# A minibinder at the active-site face of thioredoxin

The surface covered by this binder runs from the Cys-Gly-Pro-Cys active-site motif of a Bacillota thioredoxin along the adjoining helix, and takes in a neighbouring loop. The binder is a helical miniprotein of 87 residues.

Target sequence: MIKELEKDTFKEDLQNGTVLVDFYSKTCGPCKMLSFILDDVDKTKGDDLSIIKIPFEENPDLVEEYGVEGYPTLIAFKDGEEVTRKAGLQQKPVILKMIEEAE

Starting binder: SPERERFENIVYMFLYKAVVYMEERNEVSPEALLAFYYMFIEEYGIEMPEFEEFVREFVRHFRENGASNTDEFMALFNAFADEFFAR

Predicted starting complex, target first:
């Protein structure tokens, strides 16, 4: 499942299994490409993965809380705990490996 | 504008799908990119002169600058797209 940030449930959503968070910008070319890659990852993983997309510029509090320095940034969580993160555009095999580390 | 946003979305969808195409064939070349372009516009029903112009200009840029793998190709493409959309 892939969705945009829902602030009211975000912290609870992170607690539920494997979650991939994408801090992105709406005006960023590499972020647009990553969005298409994440669509394919979501199709591949189905119910085994939740993807939450966070607009970087609109959420400075979350950016500060998680120490995100730029976009795009991917962070993988297992049951609410950060497992790994990667800054910059990543291809599908690398993203799948991040997810496997958080399974 | 909605028209510019649609154009940009097509460009970045094309980038992603082109990278997949070239990786599957282990070939990063202007010829592979052009072959994929014609398949891409047919598959998605794209009739957009500005996208055709973008691809023709990028292919020229690619021939002049080269790229040996998909990482270099993506960097070249993104730098070109940034410049193109800044016009």
């Amino acid at each position: 499942m892939i969705k945009e940030l829902e602030k009211d449930t975000f912290k609870e959503d992170l607690q539920n299994g494997t979650v991939l968070v994408d801090f992105y910008s709406k005006t960023c070319g590499p972020c647009k490409m990553l969005s298409f890659i994440l669509d394919d990852v979501d199709k591949t993983k189905g119910d085994d993965l939740s993807i939450i997309k966070i607009p970087f510029e609109e959420n400075p509090d979350l950016v500060e809380e998680y120490g995100v320095e730029g976009y795009p940034t991917l962070i993988a969580f297992k049951d609410g705990e950060e497992v790994t993160r990667k800054a910059g555009l990543q291809q599908k095999p690398v993203i799948l490996k991040m997810i496997e580390e958080a399974e | 504008s909605p028209e510019r946003e649609r154009f940009e979305n097509i460009v970045y969808m094309f980038l992603y799908k082109a990278v997949v195409y070239m990786e599957e064939r282990n070939e990063v070349s202007p010829e592979a990119l052009l072959a994929f372009y014609y398949m891409f516009i047919e598959e998605y029903g794209i009739e957009m002169p500005e996208f055709e112009e973008f691809v023709r200009e990028f292919v020229r840029h690619f021939r002049e600058n080269g790229a040996s793998n998909t990482d270099e190709f993506m960097a070249l493409f993104n730098a070109f797209a940034d410049e193109f959309f800044a016009r």

On the target, G29, P30, M33, F36 and I37 form a nonpolar strip, flanked by the charged K32 and D40. L89 and Q91 lie in the loop, with K92 just beyond. The starting binder meets this surface with helices 1 and 4.

Every structure and outcome here is computed, so a prediction rather than an experiment settles each comparison. Each variant is built on and compared with the working design, meaning the best design so far.

## 1. A35E + V55I

Binder A35 in helix 2 and V55 in helix 3 make no lasting contact with the target. Grafting A35E + V55I onto the working design leaves its predicted grip about the same. The new side chains also stay clear of the target, which probably explains why the added charge and bulk are tolerated. Neither is kept.

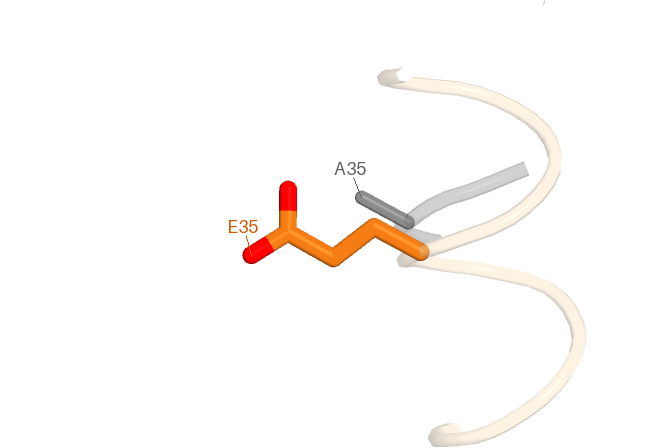
A35E, with no target residue near enough to draw; close-ups show the old side chain in gray, the new in orange and any target residues in blue. Throughout, dashed lines are the polar contacts of just the one model drawn; some don't hold up in repeat predictions, and the text doesn't count them.

## 2. E23R + N78R

Binder E23 in helix 1 grazes target Q91, and N78 in helix 4 grazes target P30. Modelling E23R + N78R suggests poorer binding, and the pair is dropped. The variant has no reliable placement on the target, so its contacts are unknown. A charged arginine may be ill suited to the nonpolar surroundings of P30, but either substitution could be responsible.

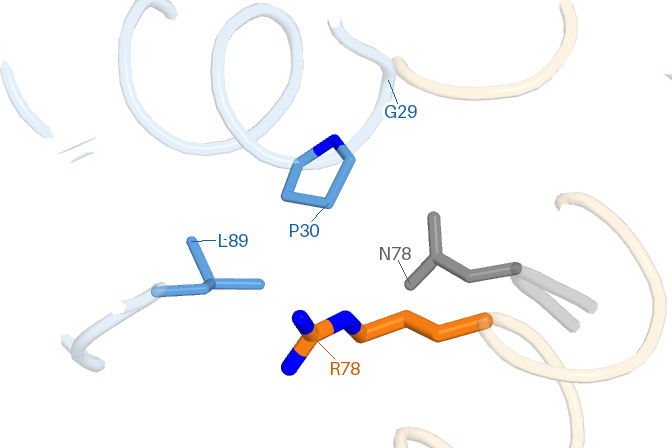
N78R beside target G29, P30 and L89.

## 3. Y12Q + Y16A + E23R

In binder helix 1, Y12 rests against target G29 and K32, and E23 brushes Q91. Binder Y16 lies across target M33, F36, I37 and D40, hydrogen bonding to the last. Carrying these substitutions, the modelled complex appears less stable, and the working design stands. The variant's pose is uncertain, but removing both aromatic rings plausibly uncovers much of the nonpolar strip.

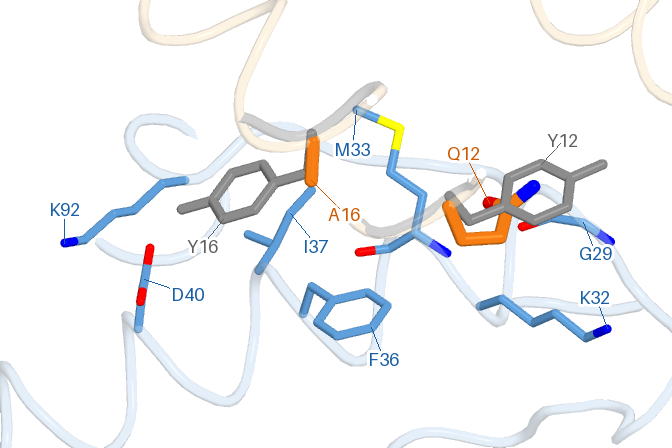
Y16A and Y12Q, overlaid on the working design's pose, with target G29, K32, M33, F36, I37 and D40.

## 4. L15W + Y16I + M74K

Binder L15 and Y16 in helix 1 and M74 in helix 4 all touch target M33, and M74 also reaches Q91. In terms of predicted binding, these substitutions make the binder inferior to the working design, and they are discarded. No dependable pose emerges. Crowding by tryptophan, loss of the tyrosine and a charge beside M33 are all possible causes.

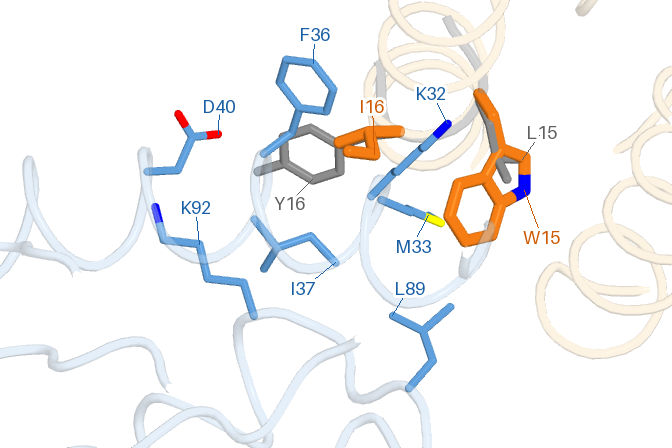
Y16I and L15W, overlaid on the working design's pose, with target M33, F36, I37, D40 and L89.

## 5. N26G + M39E

Neither binder N26, in a loop, nor M39, in helix 2, touches the target consistently. If N26G + M39E is engineered into the binder, the target is expected to find it an essentially unchanged partner. The flexible glycine and charged glutamate also remain outside the interface, the likely reason they matter little. The working design is retained.

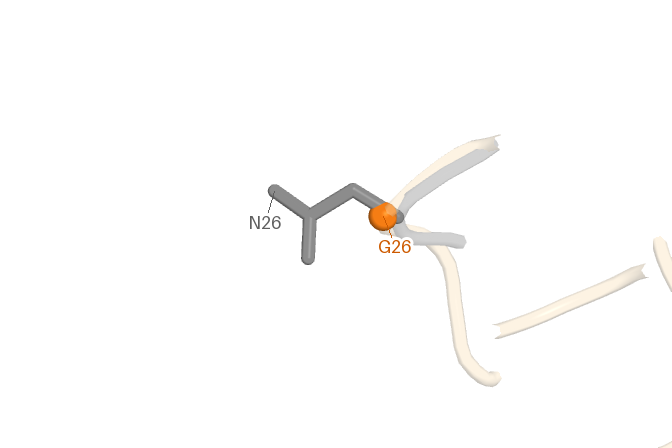
N26G, with no target residue near enough to draw.

## 6. M13T + E23Q + N78Y

Binder M13 in helix 1 leans on target F36, while E23 and N78 skim target Q91 and P30 respectively. Grafting in these substitutions loosens the predicted grip, so they are not kept. The new contacts cannot be assigned with confidence. Threonine is shorter than methionine and less favorable in a helix, but its effect cannot be separated from those of the glutamine and tyrosine.

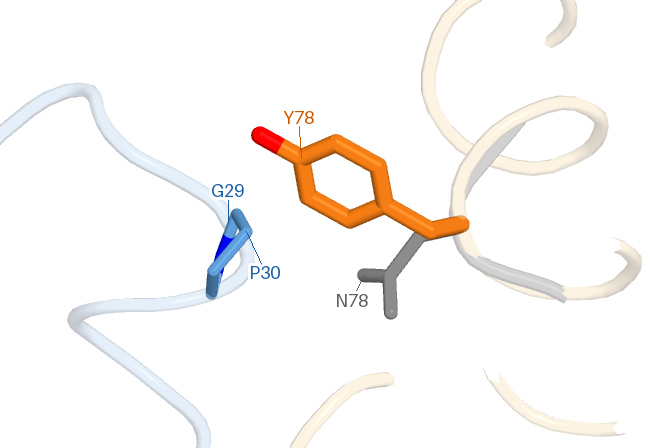
N78Y, overlaid on the working design's pose, with target G29 and P30.

## 7. E8D + Y12E + M13I

In binder helix 1, E8 forms a salt bridge with target K32, Y12 covers G29 and K32, and M13 meets F36. Evaluating this variant suggests poorer predicted binding, and it is set aside. Its position on the target is unresolved. One possibility is that glutamate, although opposite in charge to K32, cannot replace a ring lying against glycine and the lysine's hydrocarbon stem.

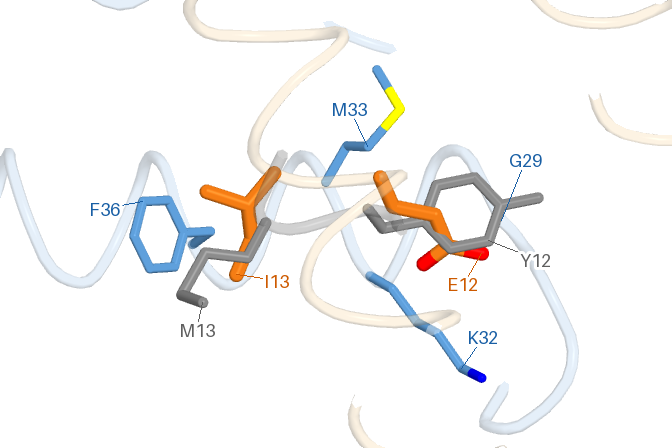
Y12E and M13I with target G29, K32, M33 and F36.

## 8. L15M + Y16I + M74T

Binder L15, Y16 and M74, which surround target M33, change together again. With these substitutions, the computed complex appears less stable, and the working design stays. There is no trustworthy pose to inspect. This set adds neither a bulky ring nor a charge, so Y16I, shared with variant 4, is a reasonable suspect, although both variants also replace L15 and M74.

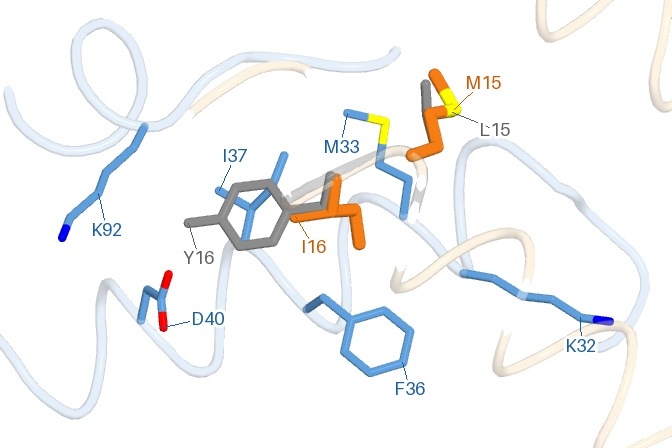
Y16I and L15M, overlaid on the working design's pose, with target K32, M33, F36, I37 and D40.

## 9. M13L + Y16L

Binder M13 and Y16 both touch target F36, and Y16 extends to D40. For binding the target, M13L + Y16L is predicted to be inferior to the working design, and it is dropped. The variant cannot be placed reliably. Since both leucines are nonpolar and suit a helix, the loss suggests that shape, reach or the tyrosine's hydrogen bond matters beyond hydrophobicity alone.

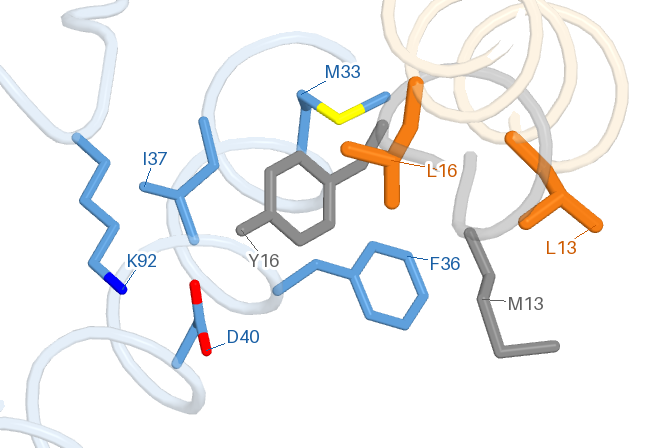
Y16L and M13L with target M33, F36, I37 and D40.

## 10. E8D + T70Y + D71L

Binder E8 pairs with target K32. In binder helix 4, T70 lightly touches target Q91 and D71 hydrogen bonds to it. If these substitutions are introduced, the target is expected to find the binder a looser partner, so none is kept. The bound arrangement is unclear. Aspartate has less reach than glutamate and leucine's side chain cannot hydrogen bond, so either polar contact may suffer.

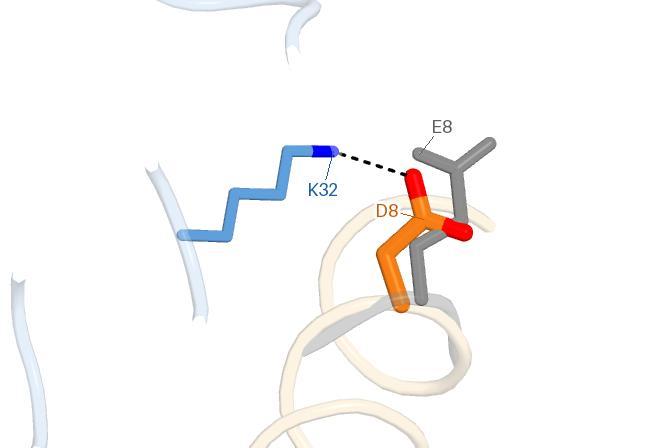
E8D with target K32.

## 11. Y12N + M13V + T70N

Binder Y12 lies over target G29 and K32, M13 meets F36, and T70 just reaches Q91. Grafting this set onto the working design weakens its modelled hold, and the set is discarded. No convincing pose is found. The smaller side chains at 12 and 13 may fall short of the surface their predecessors cover.

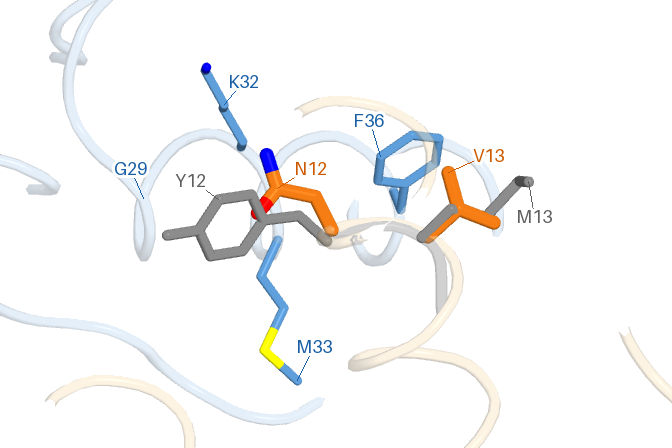
Y12N and M13V, overlaid on the working design's pose, with target G29, K32, M33 and F36.

## 12. N9I + Y12W + M74I

Binder N9 in helix 1 brushes target K32 and F36, Y12 contacts G29 and K32, and M74 contacts M33 and Q91. Modelling the substitutions points to poorer binding, and the starting sequence remains the working design. The new contacts are undetermined. All the replacements are hydrophobic, so the fault may lie in shape, with a larger ring or branched side chains fitting badly.

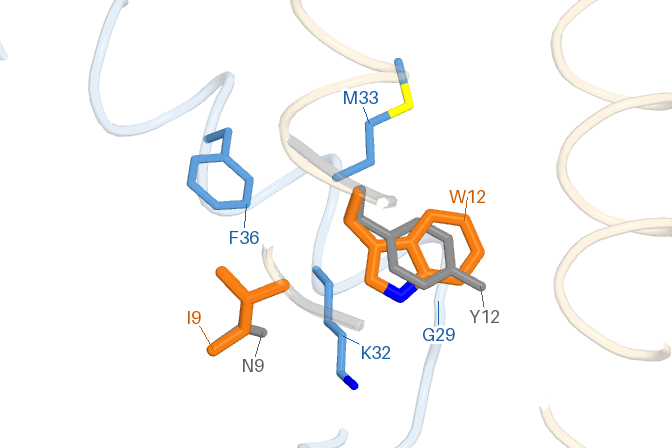
Y12W and N9I with target G29, K32, M33 and F36.

## 13. E8Q + N78F

Binder E8 makes its salt bridge with target K32, while N78 has only glancing contact with P30. Carrying E8Q + N78F, the modelled complex appears far more stable, and this variant becomes the working design.

Binder Q8 holds K32 through a hydrogen bond, and F78 settles against target G29, P30, M33 and L89. The phenyl ring probably buries a nonpolar patch that the small, polar asparagine leaves largely uncovered. The similar tyrosine in variant 6 may have been hindered by its hydroxyl or by the substitutions accompanying it.

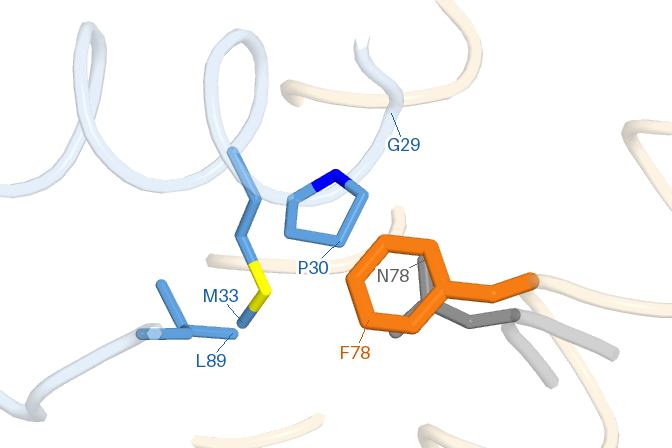
N78F with target G29, P30, M33 and L89.

## 14. Q8E + E31D + A79S

Binder Q8 hydrogen bonds to target K32, whereas E31 in helix 2 and A79 in helix 4 have no persistent target contact. In predicted binding, this variant is on par with the working design, which is retained. E8 regains the salt bridge, and D31 and S79 stay off the target. K32 thus seems content with either partner, which points to N78F as the main source of the gain in variant 13.

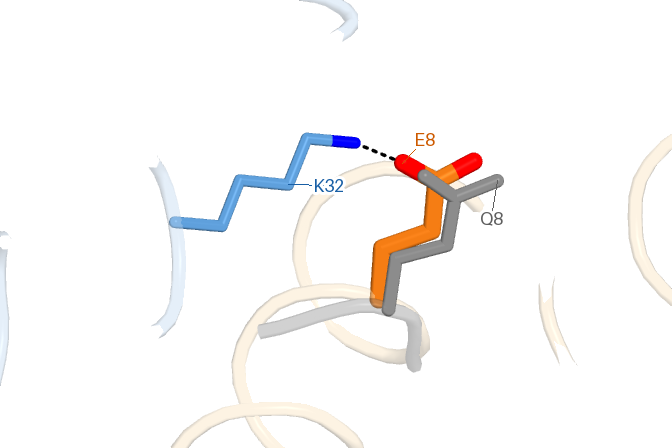
Q8E with target K32.

## 15. E31D + L34E + Y38L

Binder E31, L34 and Y38 lie in helix 2, and none engages the target steadily. If these substitutions are built in, the target is predicted to find the binder a tighter partner, and the variant becomes the working design. The new residues make no steady target contact either, so the contacts do not explain the gain. An indirect effect on the binder's helix packing is conceivable.

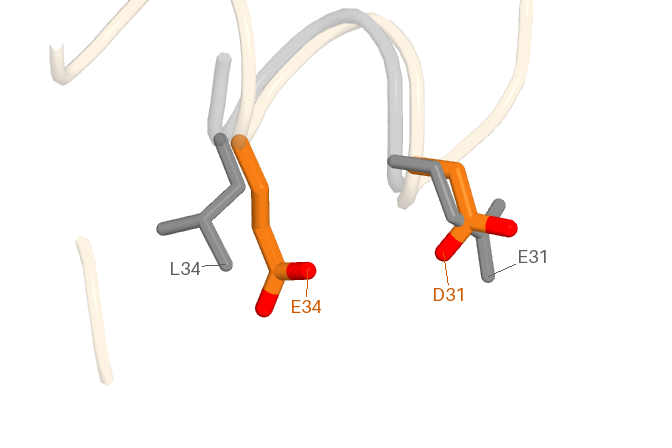
E31D and L34E, with no target residue near enough to draw.

## 16. M13A + Y16H + V19A

In binder helix 1, M13 touches target F36, V19 touches M33, and Y16 spans M33, F36, I37 and D40. Grafting these substitutions onto the working design greatly loosens its predicted grip, and they are rejected.

Binder A13 still meets F36. H16 keeps M33, F36, I37 and the hydrogen bond to D40, but no longer lies snugly against D40, and A19 scarcely reaches M33. All three side chains shrink, so thinner packing is the likely cause, and the surviving hydrogen bond seems unable to make up for it.

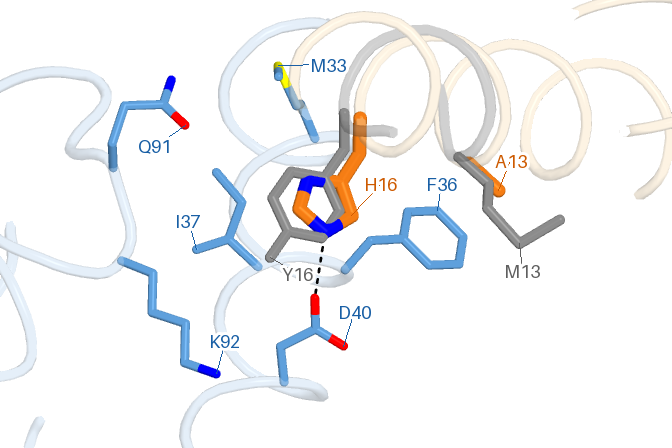
Y16H and M13A with target M33, F36, I37 and D40.

## 17. M13W + Y16V

Binder M13 rests on target F36, next to where Y16 covers the strip and hydrogen bonds to D40. Modelling M13W + Y16V suggests much poorer binding, and the working design stands. W13 maintains contact with F36, while V16 reaches only M33 and I37, losing F36 and D40. Valine's short reach and lack of a hydroxyl probably account for much of the loss, though tryptophan may contribute.

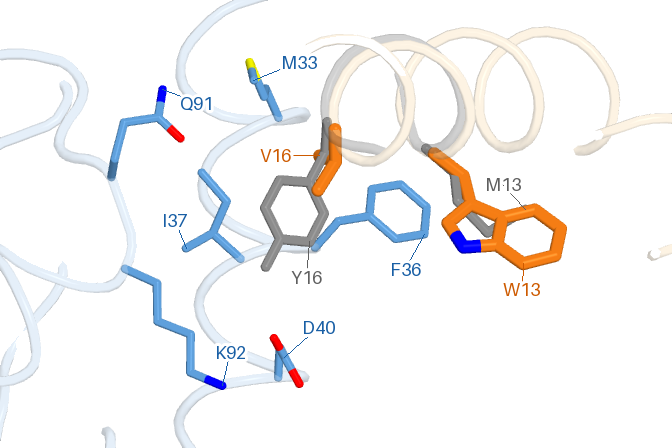
Y16V and M13W with target M33, F36, I37 and D40.

## The final design and what the target asks of it

The best design overall is variant 15, which carries E8Q + E31D + L34E + Y38L + N78F and is predicted to bind far better than the starting binder.

Final binder: SPERERFQNIVYMFLYKAVVYMEERNEVSPDALEAFYLMFIEEYGIEMPEFEEFVREFVRHFRENGASNTDEFMALFFAFADEFFAR

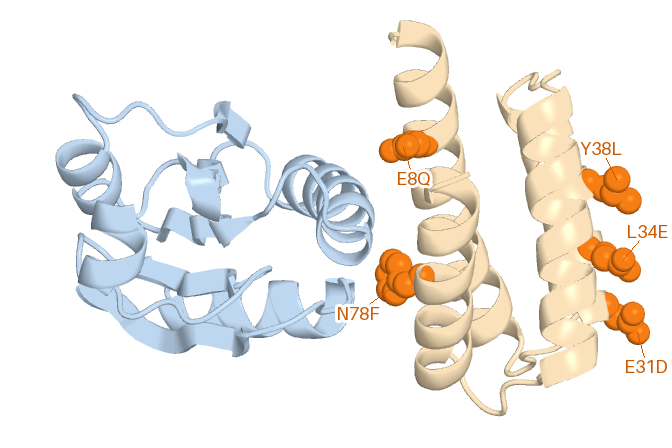
The whole final complex, with the target in pale blue, the binder in pale orange and the side chains that differ from the start as orange spheres.

The predictions favor broad, well-fitted coverage of the target's nonpolar strip. Phenylalanine at binder position 78 covers the patch formed by target G29, P30, M33 and L89. Tyrosine at 16 combines a ring over M33, F36 and I37 with a hydrogen bond to D40. In the final complex, binder Y12 lies against target G29, K32 and F36, and M13 adds contact with F36, while the nonpolar L15, V19 and M74 surround target M33.

At the charged margins, the predictions favor complementary polar partners. Glutamine or glutamate at binder position 8 serves target K32, and binder K17 forms a salt bridge with target D40 in the final design. Helix 2 can also influence predicted binding without steady contact of its own.

The changes to avoid are those that shrink or reshape the central nonpolar side chains, or put a charge in their place. Every variant replacing binder Y12, M13, L15, Y16, V19 or M74 is predicted to bind less well, even when the replacements are hydrophobic. Because those substitutions come in combinations, the case for preserving the group is firmer than the case for any one member.